# Editing a Minibinder for an MntA-Family Antitoxin

The target is an MntA-family adenylyltransferase antitoxin from a type VII toxin-antitoxin system of unclassified Pseudoalteromonas; the sequence shown may be one domain of it. The binder is a 76-residue minibinder. All structures and binding effects described here were computed, not measured, so however plausible they look, they remain predictions.

Target sequence: MIEKEKIIVQCLREKIPTLTLVYLFGSRADGSNTTKSDYDVAILTSQPLDNYQRFTIAQELAIRLDCDVDLVDLRQASTVLKMQVASTGRLLFGEKIEDDTFSAAAYSMYAHLQEQRRDVVDAYIQGVKDE

Starting design: SAAMALMAGVFIVMRRVKEEDPEYPEKQGKYTRVLDIFMKEADAAEPEEYPAVFERFARRIEAVLAAGPEEEPDLQ

Predicted structure:
């Protein structure tokens, strides 16, 4: 694990006692980054995290890393963003069972979203044909 | 549902390669590129096409698995 990734995990664990998962995602996870690229960091916690607290932690990380930091709260993330993190993210901290549980739920929620969109379109087309 | 079954299979395959490919950390970007191709194909497909979409996904995953980290897999 890279030195800056260790800094991320250490800072988050110290400031968030209920932290269960940390993922790196985006360009730093897929290797398309530059030395100036943002850190896209996603977290899951066992209790809700205050948005102001999350903002202040992201600012502290940005100072320590000398890079912009986007700190995503997975409790609040969209289905599409959860799926992106689960499928393309790299786990920096967390138990295997927590990672598997989050990821399985993300894949499942994404499948439901896509099915709902298809069902709405199909229902509209069928209604037009039945007129 | 057909979409749920499809995504369950994809999830299982993605977890298997993460655990079984010793070069996974170096190849993760290639595996996620295959997943991105799958998601675009599945979004455009009707449910009766899902077996063919999954077959292409599985073939592309095998190509990434067989390739070394410095090789470009054939994702056609």
């Amino acid at each position: 694990m890279i030195e800056k990734e260790k800094i991320i995990v250490q800072c988050l664990r110290e400031k968030i006692p209920t932290l269960t998962l940390v993922y790196l995602f985006g360009s730093r996870a897929d290797g398309s980054n530059t030395t100036k690229s943002d850190y896209d960091v996603a977290i899951l916690t066992s209790q809700p995290l205050d948005n102001y607290q999350r903002f202040t932690i992201a600012q502290e990380l940005a100072i320590r890393l000398d890079c912009d930091v986007d700190l995503v709260d997975l409790r609040q993330a969209s289905t599409v963003l959860k799926m992106q993190v689960a499928s393309t993210g790299r786990l920096l901290f967390g138990e295997k069972i927590e990672d598997d549980t989050f990821s399985a739920a993300a894949y499942s929620m994404y499948a439901h979203l896509q099915e709902q969109r298809r069902d709405v379109v199909d229902a509209y087309i069928q209604g037009v044909k039945d007129e | 549902s057909a979409a749920m079954a499809l995504m369950a299979g994809v999830f299982i395959v993605m977890r298997r390669v993460k655990e079984e490919d010793p070069e996974y950390p170096e190849k993760q970007g290639k595996y996620t590129r295959v997943l991105d191709i799958f998601m675009k194909e599945a979004d455009a497909a009707e449910p009766e096409e899902y077996p063919a979409v999954f077959e292409r996904f599985a073939r592309r995953i095998e190509a990434v698995l067989a390739a070394g980290p410095e090789e470009e897999p054939d994702l056609q």

In the model, the starting design laid its first two helices against the target. Along helix 1, Met4, Met7 and Phe11 packed on target residues His112, Tyr107, Ala111, Ser103 and Ala104, while Arg15 and Lys18 paired with the acids Asp99 and Asp100. Glu19 paired with the target's Lys96. On helix 2, Gln28 hydrogen-bonded to the backbone of Gly89, and Thr32, Leu35 and Met39 packed on Thr88, Ser87, Met83 and Tyr110. Near the loop that follows, Asp43 reached Gln114 and Glu46 paired with Arg118. Each candidate below changed the best design so far, and an edit was carried forward only if it was predicted to improve binding.

1. The first candidate carried F11R. Phe11, on helix 1 of the binder, packed on the target's Ser103, Ala104 and Tyr107. The edit was expected to hurt, and the starting design stayed the best so far. The model gave no placement of Arg11 that could be trusted. A likely reason is that a charged side chain replaced an aromatic one on a largely greasy patch.

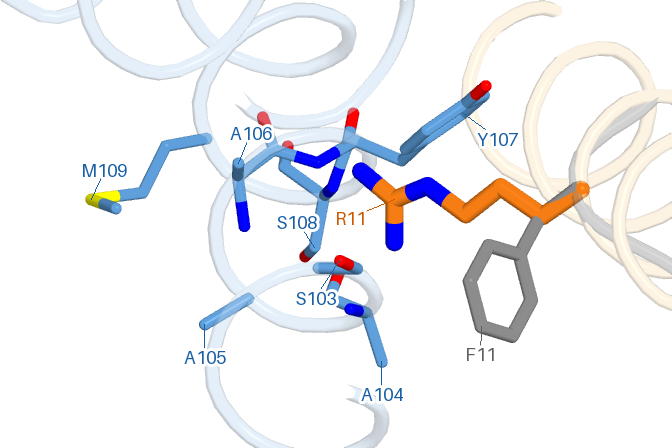
F11R laid onto the earlier design's pose, with the old side chain in gray, the new one in orange and target residues including Ser103, Ala104 and Tyr107 in blue. Only one of the repeated predictions is pictured each time, with dashes for its possible hydrogen bonds; the text goes by what most predictions agree on, which may be fewer bonds.

2. Next came Q28R, on helix 2, where Gln28 hydrogen-bonded to the backbone of the target's Gly89. Little change was expected either way, so Gln28 was kept. Arg28 held the same hydrogen bond and packed on the target's Arg90, and Met7 gained contact with Tyr110. The two neighboring positive charges may have offset what was gained.

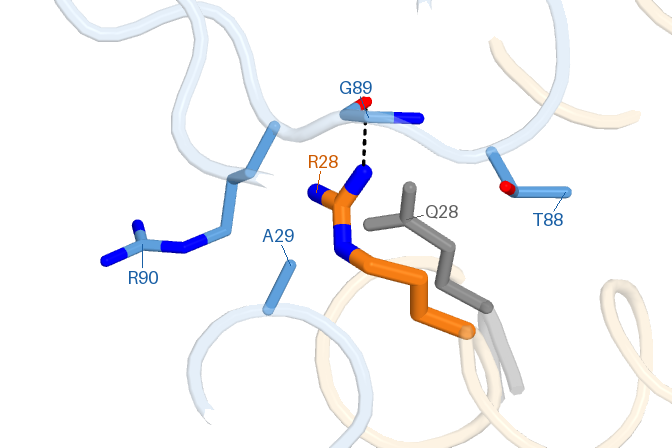
Q28R beside target residues Ala29, Thr88, Gly89 and Arg90.

3. The same residue, with the same hydrogen bond to Gly89, was then changed by Q28D. This edit was expected to hurt and was not carried forward. Asp28 had no reliable modelled position. The contacts do not explain the result: with Arg90 close by, a negative charge might have seemed welcome.

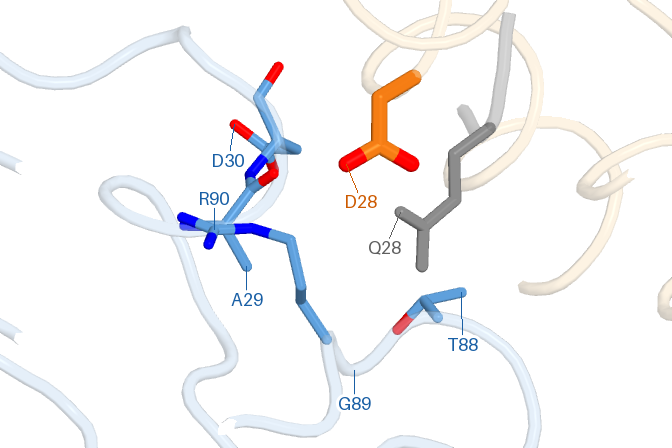
Q28D beside target residues Ala29, Asp30, Thr88, Gly89 and Arg90.

4. V10N altered helix 1 at Val10, which only grazed the target's Tyr107. Binding was expected to suffer, and the best design so far did not change. Asn10 could not be placed with confidence. Swapping a greasy side chain for a polar one beside an aromatic ring is a probable cause.

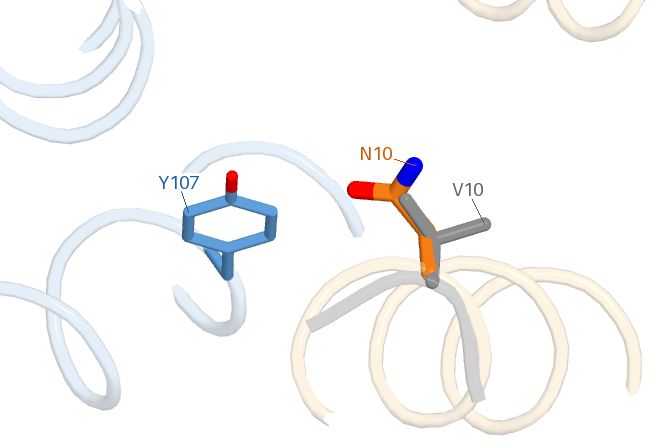
V10N laid onto the earlier design's pose, near the target's Tyr107.

5. Q28E returned to helix 2 and the hydrogen bond between Gln28 and the backbone of Gly89. Like the aspartate, it was expected to hurt, and Gln28 stayed. No dependable contacts were modelled for Glu28. Because glutamate is about as long as glutamine, reach alone probably does not account for the losses with acids here.

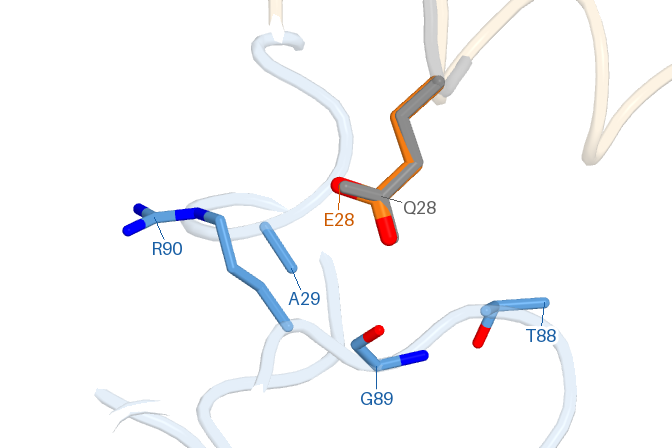
Q28E laid onto the earlier design's pose, near target residues Ala29, Thr88, Gly89 and Arg90.

6. In K18Y, the edit fell on a helix 1 lysine that formed a salt bridge with the target's Asp99. The candidate was expected to hurt, leaving the best design so far as it was. The position of Tyr18 was uncertain, but a neutral tyrosine cannot replace a salt bridge, which likely contributed.

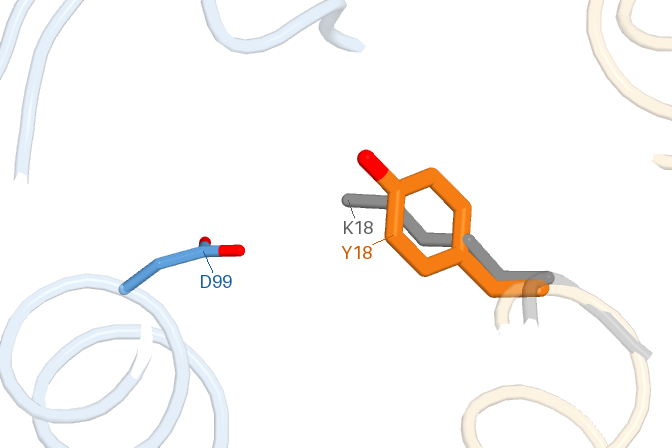
K18Y laid onto the earlier design's pose, near the target's Asp99.

7. M14F enlarged a helix 1 side chain that made only slight contact with the target's Tyr107. In this background the edit was expected to hurt, so Met14 remained. Phe14 had no trustworthy placement. Perhaps the bulky ring did not fit well with the binder sitting as it did.

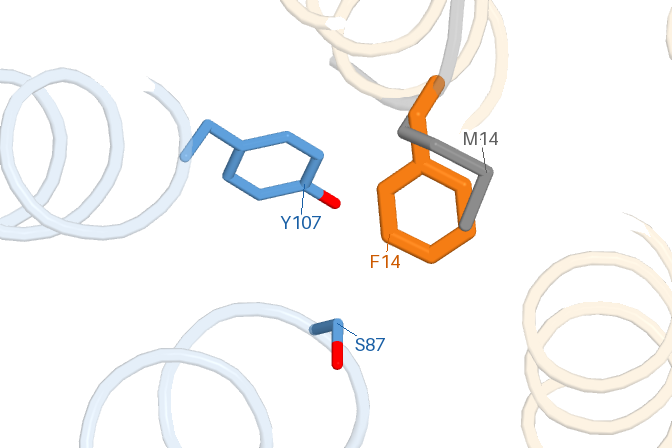
M14F laid onto the earlier design's pose, near target residues Ser87 and Tyr107.

8. F11Q put a neutral polar residue where Phe11 packed on Ser103, Ala104 and Tyr107. It, too, was expected to hurt and was dropped. Gln11 was not placed reliably. Since both glutamine and arginine were unfavorable here, the loss of aromatic, greasy surface is a more likely common cause than charge.

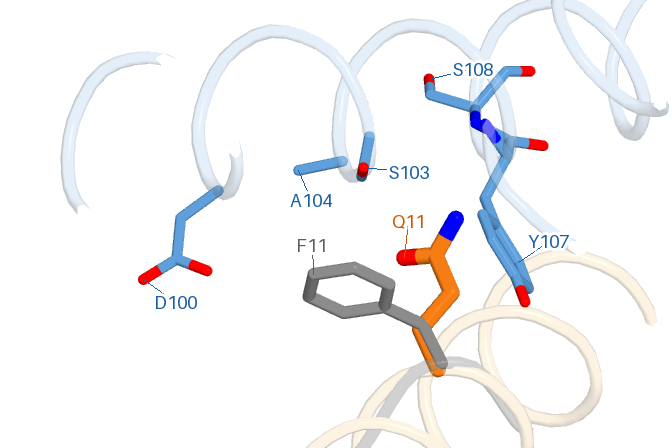
F11Q laid onto the earlier design's pose, near target residues Asp100, Ser103, Ala104, Tyr107 and Ser108.

9. M4Q changed a residue near the start of helix 1, where Met4 packed on the target's His112. This edit was expected to help, and it was carried forward into the best design so far. Gln4 hydrogen-bonded to both the side chain and the backbone of Ser108 and packed on Ala111. The polar amide probably suited this partly polar spot better than methionine did.

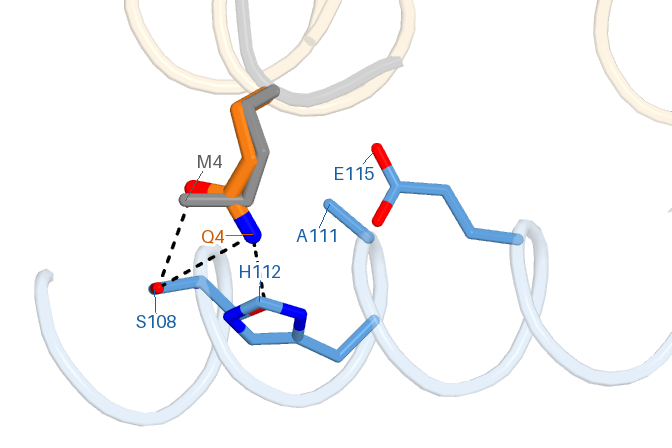
M4Q beside target residues Ser108, Ala111, His112 and Glu115.

10. E46P, in the loop after helix 2, replaced a glutamate that formed a salt bridge with the target's Arg118. Binding was expected to improve, and Pro46 joined Gln4 in the best design so far. Yet the proline made no lasting contact with the target. A salt bridge was given up with nothing visible in return, so the contacts leave this gain unexplained.

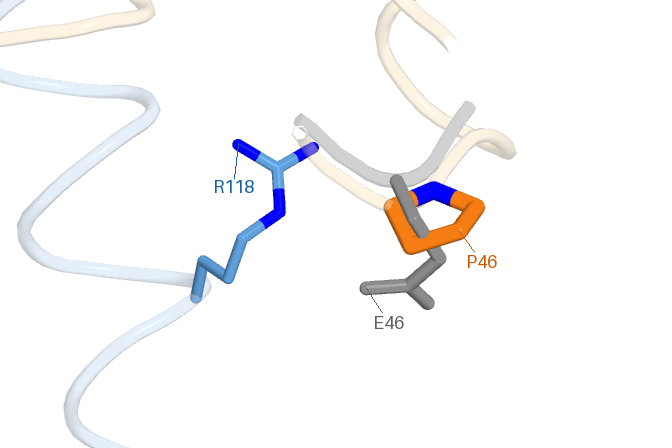
E46P beside the target's Arg118.

11. R15F acted on the helix 1 arginine that formed salt bridges with the target's Asp99 and Asp100. The edit was expected to hurt badly, and Arg15 was retained. Phe15 could not be positioned with any certainty. Losing a positive charge that faced two acids is the likely reason.

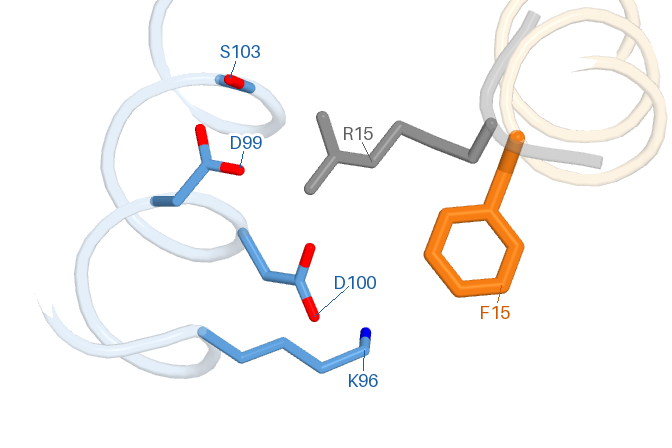
R15F laid onto the earlier design's pose, near target residues Lys96, Asp99, Asp100 and Ser103.

12. I61M lay on helix 3, where Ile61 had no lasting contact with the target. A large benefit was expected, and Met61 was carried forward. It did not touch the target either. Elsewhere, Val10 now packed on Tyr107 and Lys18 hydrogen-bonded to the backbone of Ala86 and Ser87, while Gln28 lost its bond to Gly89 and Leu35 its packing on Ser87. The effect may be indirect, through a small shift in how the binder sits, but these mixed changes do not prove it.

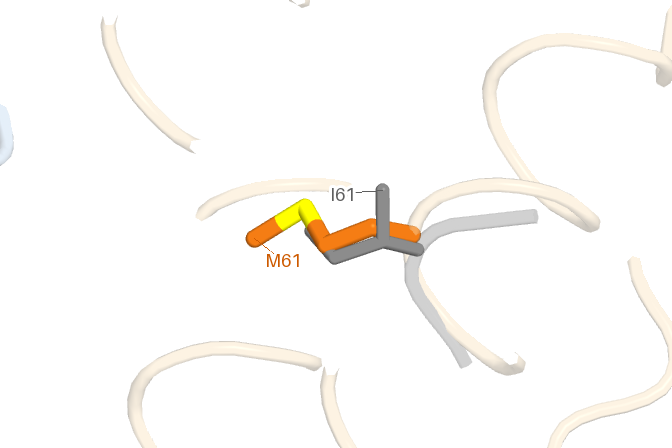
I61M on helix 3, with no target residue close enough to be drawn.

13. M14F was tried again, now alongside Gln4, Pro46 and Met61. Met14 packed on the target's Tyr107 in this background. This time the edit was expected to help, and Phe14 entered the best design so far. It packed on Ser87 and Thr88. Arg15 gained a hydrogen bond to Ser103, Lys18 one to the backbone of Gly89, and Tyr24 one to the backbone of Thr88; lost were Gln4's bond to Ser108, Phe11's packing on Ala104 and Glu19's salt bridge with Lys96. The broad ring probably found a better surface in the altered pose.

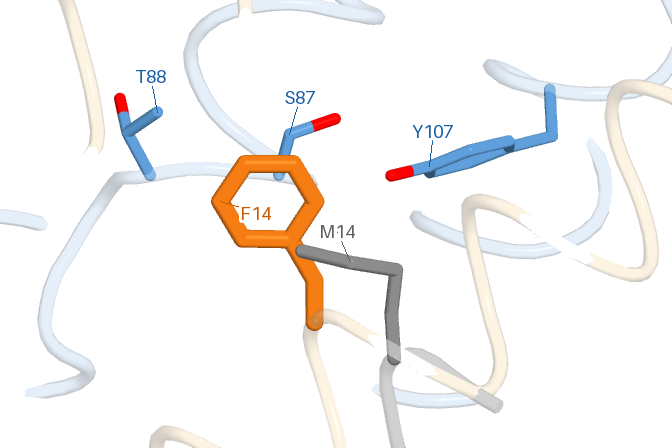
M14F beside target residues Ser87, Thr88 and Tyr107.

14. A3S made a small change at the start of helix 1, where Ala3 packed on the target's Ala111 and Glu115. It was expected to make almost no difference, and Ala3 was kept. Ser3 held both contacts and added Gln114, while Asp43 lost its hydrogen bond to Gln114. The two side chains are close in size, which fits so small an effect.

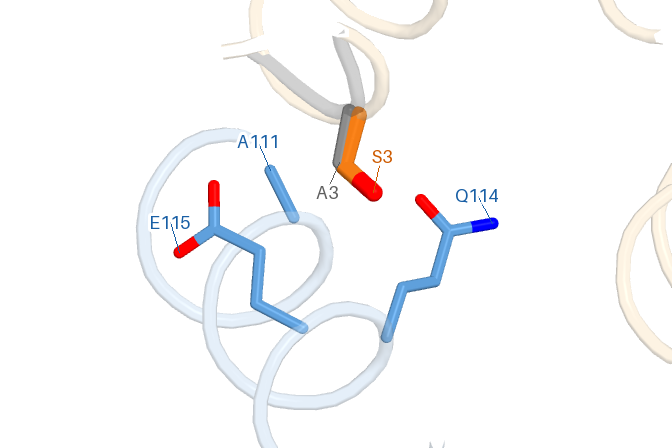
A3S beside target residues Ala111, Gln114 and Glu115.

15. M7L exchanged one greasy helix 1 side chain for another. Met7 packed on the target's Met83, Tyr107, Tyr110 and Ala111. The edit was expected to hurt severely, so Met7 stayed. Leu7 had no firm modelled position. As both residues are greasy, the difference may lie in shape: methionine is longer and unbranched.

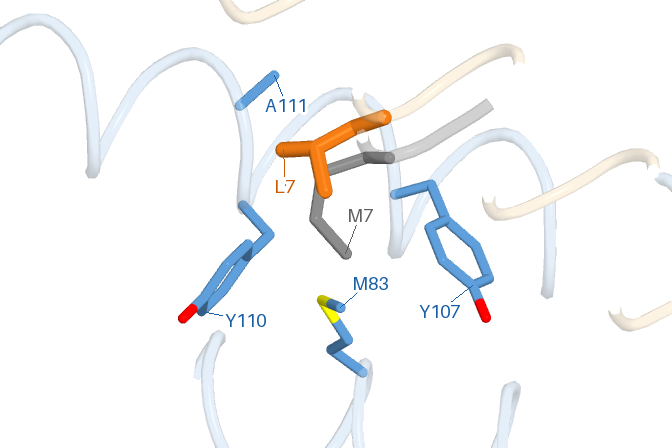
M7L beside target residues Met83, Tyr107, Tyr110 and Ala111.

16. L35F introduced a ring on helix 2, where Leu35 packed on the target's Met83, Gln84, Ser87 and Thr88. A large loss was expected, and leucine was retained. Phe35 still packed on Met83, Ser87 and Thr88, and Gln28 and Phe11 picked up new contacts, but Phe14 lost Thr88 and Lys18 lost its bond to Gly89. The extra bulk may have disturbed these neighbors.

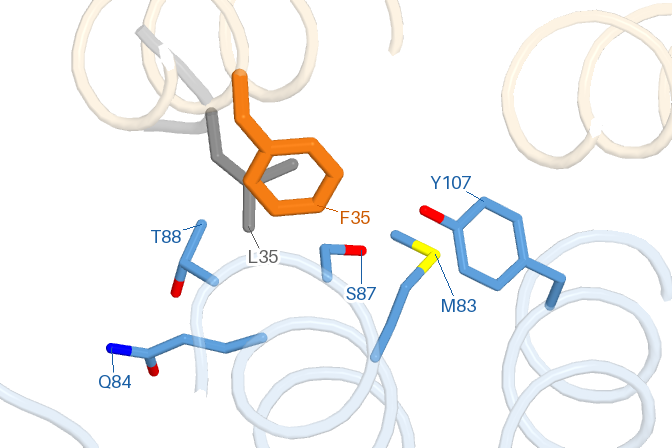
L35F beside target residues Met83, Gln84, Ser87, Thr88 and Tyr107.

17. P46W placed a large aromatic residue in the loop, where Pro46 only brushed the target's Arg118. The edit was expected to hurt greatly, and Pro46 remained. Trp46 packed on Arg118 and Val121, and the backbone of Asp43 gained a hydrogen bond to Arg118. More contact came with a worse prediction, which the contacts cannot explain.

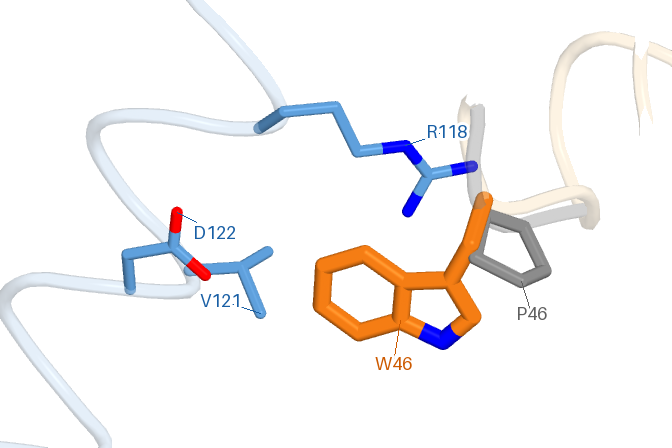
P46W beside target residues Arg118, Val121 and Asp122.

18. Q4D revisited helix 1, where Gln4 now packed on the target's Ala111. Predicted binding fell sharply, as the edit was expected to hurt a great deal, and Gln4 was kept. Asp4 was not placed dependably. A negative charge near the target's Glu115 is a plausible cause.

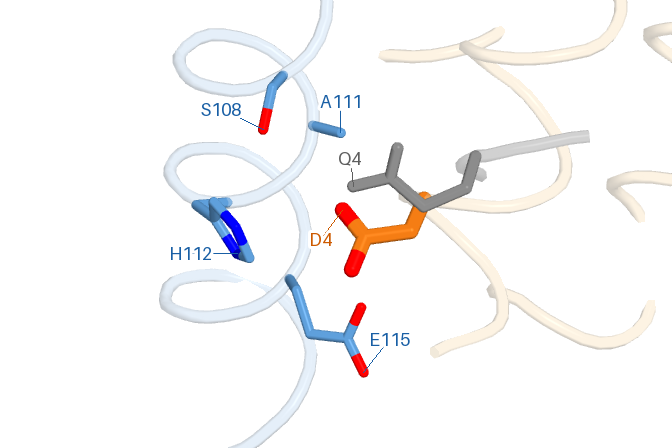
Q4D beside target residues Ser108, Ala111, His112 and Glu115.

19. Y24M replaced a helix 2 tyrosine that hydrogen-bonded to the backbone of the target's Thr88 and packed on Arg90. It was expected to hurt strongly, and the best design so far stood. Met24 just skimmed Ser87 and Thr88. Phe11 gained Ala104 and Met39 gained Tyr110, but Leu35 lost Thr88. Methionine's side chain cannot make tyrosine's hydrogen bond, a likely part of the loss.

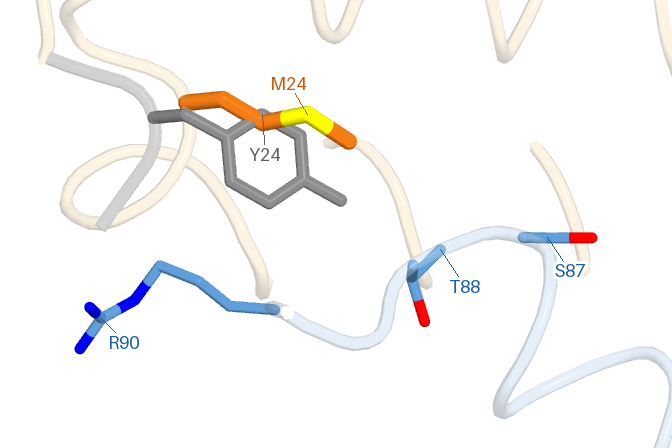
Y24M beside target residues Ser87, Thr88 and Arg90.

The overall best design therefore carried M4Q/E46P/I61M/M14F, and was expected to bind far better than the starting design.

Final design: SAAQALMAGVFIVFRRVKEEDPEYPEKQGKYTRVLDIFMKEADAAPPEEYPAVFERFARRMEAVLAAGPEEEPDLQ

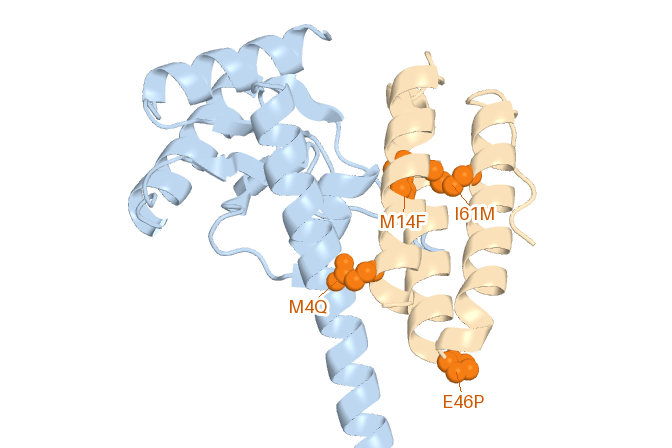
The whole final complex, with the target in pale blue, the binder in pale orange and the side chains that differ from the start as orange spheres.

What does this target want from a binder? The predictions favor a greasy stripe on helix 1 facing Tyr107 and its neighbors. Position 11 should stay aromatic rather than turn polar or charged, position 10 should stay greasy, and position 7 favors methionine over leucine. Position 4, at the edge of this stripe, favors a neutral polar glutamine over either methionine or aspartate.

Farther along the helix, positive charge is favored opposite Asp99 and Asp100: Arg15 and Lys18 both face that acidic patch, and neither aromatic replacement was predicted to serve. Phenylalanine at position 14 is favored only with the other changes in place; alone it was expected to hurt, and which of the companions matters is unknown.

On helix 2, the predictions favor tyrosine at position 24, leucine at position 35, and glutamine or arginine at position 28, near Gly89 and Arg90. Acids at position 28 are best avoided, even beside an arginine. Position 3 tolerates either alanine or serine.

Two lessons call for caution. Proline was favored at position 46 over both glutamate and tryptophan, though each of those made more contact, so counting contacts can mislead. And a change at position 61, which never touched the target, came with a large predicted gain, so residues behind the interface deserve attention too.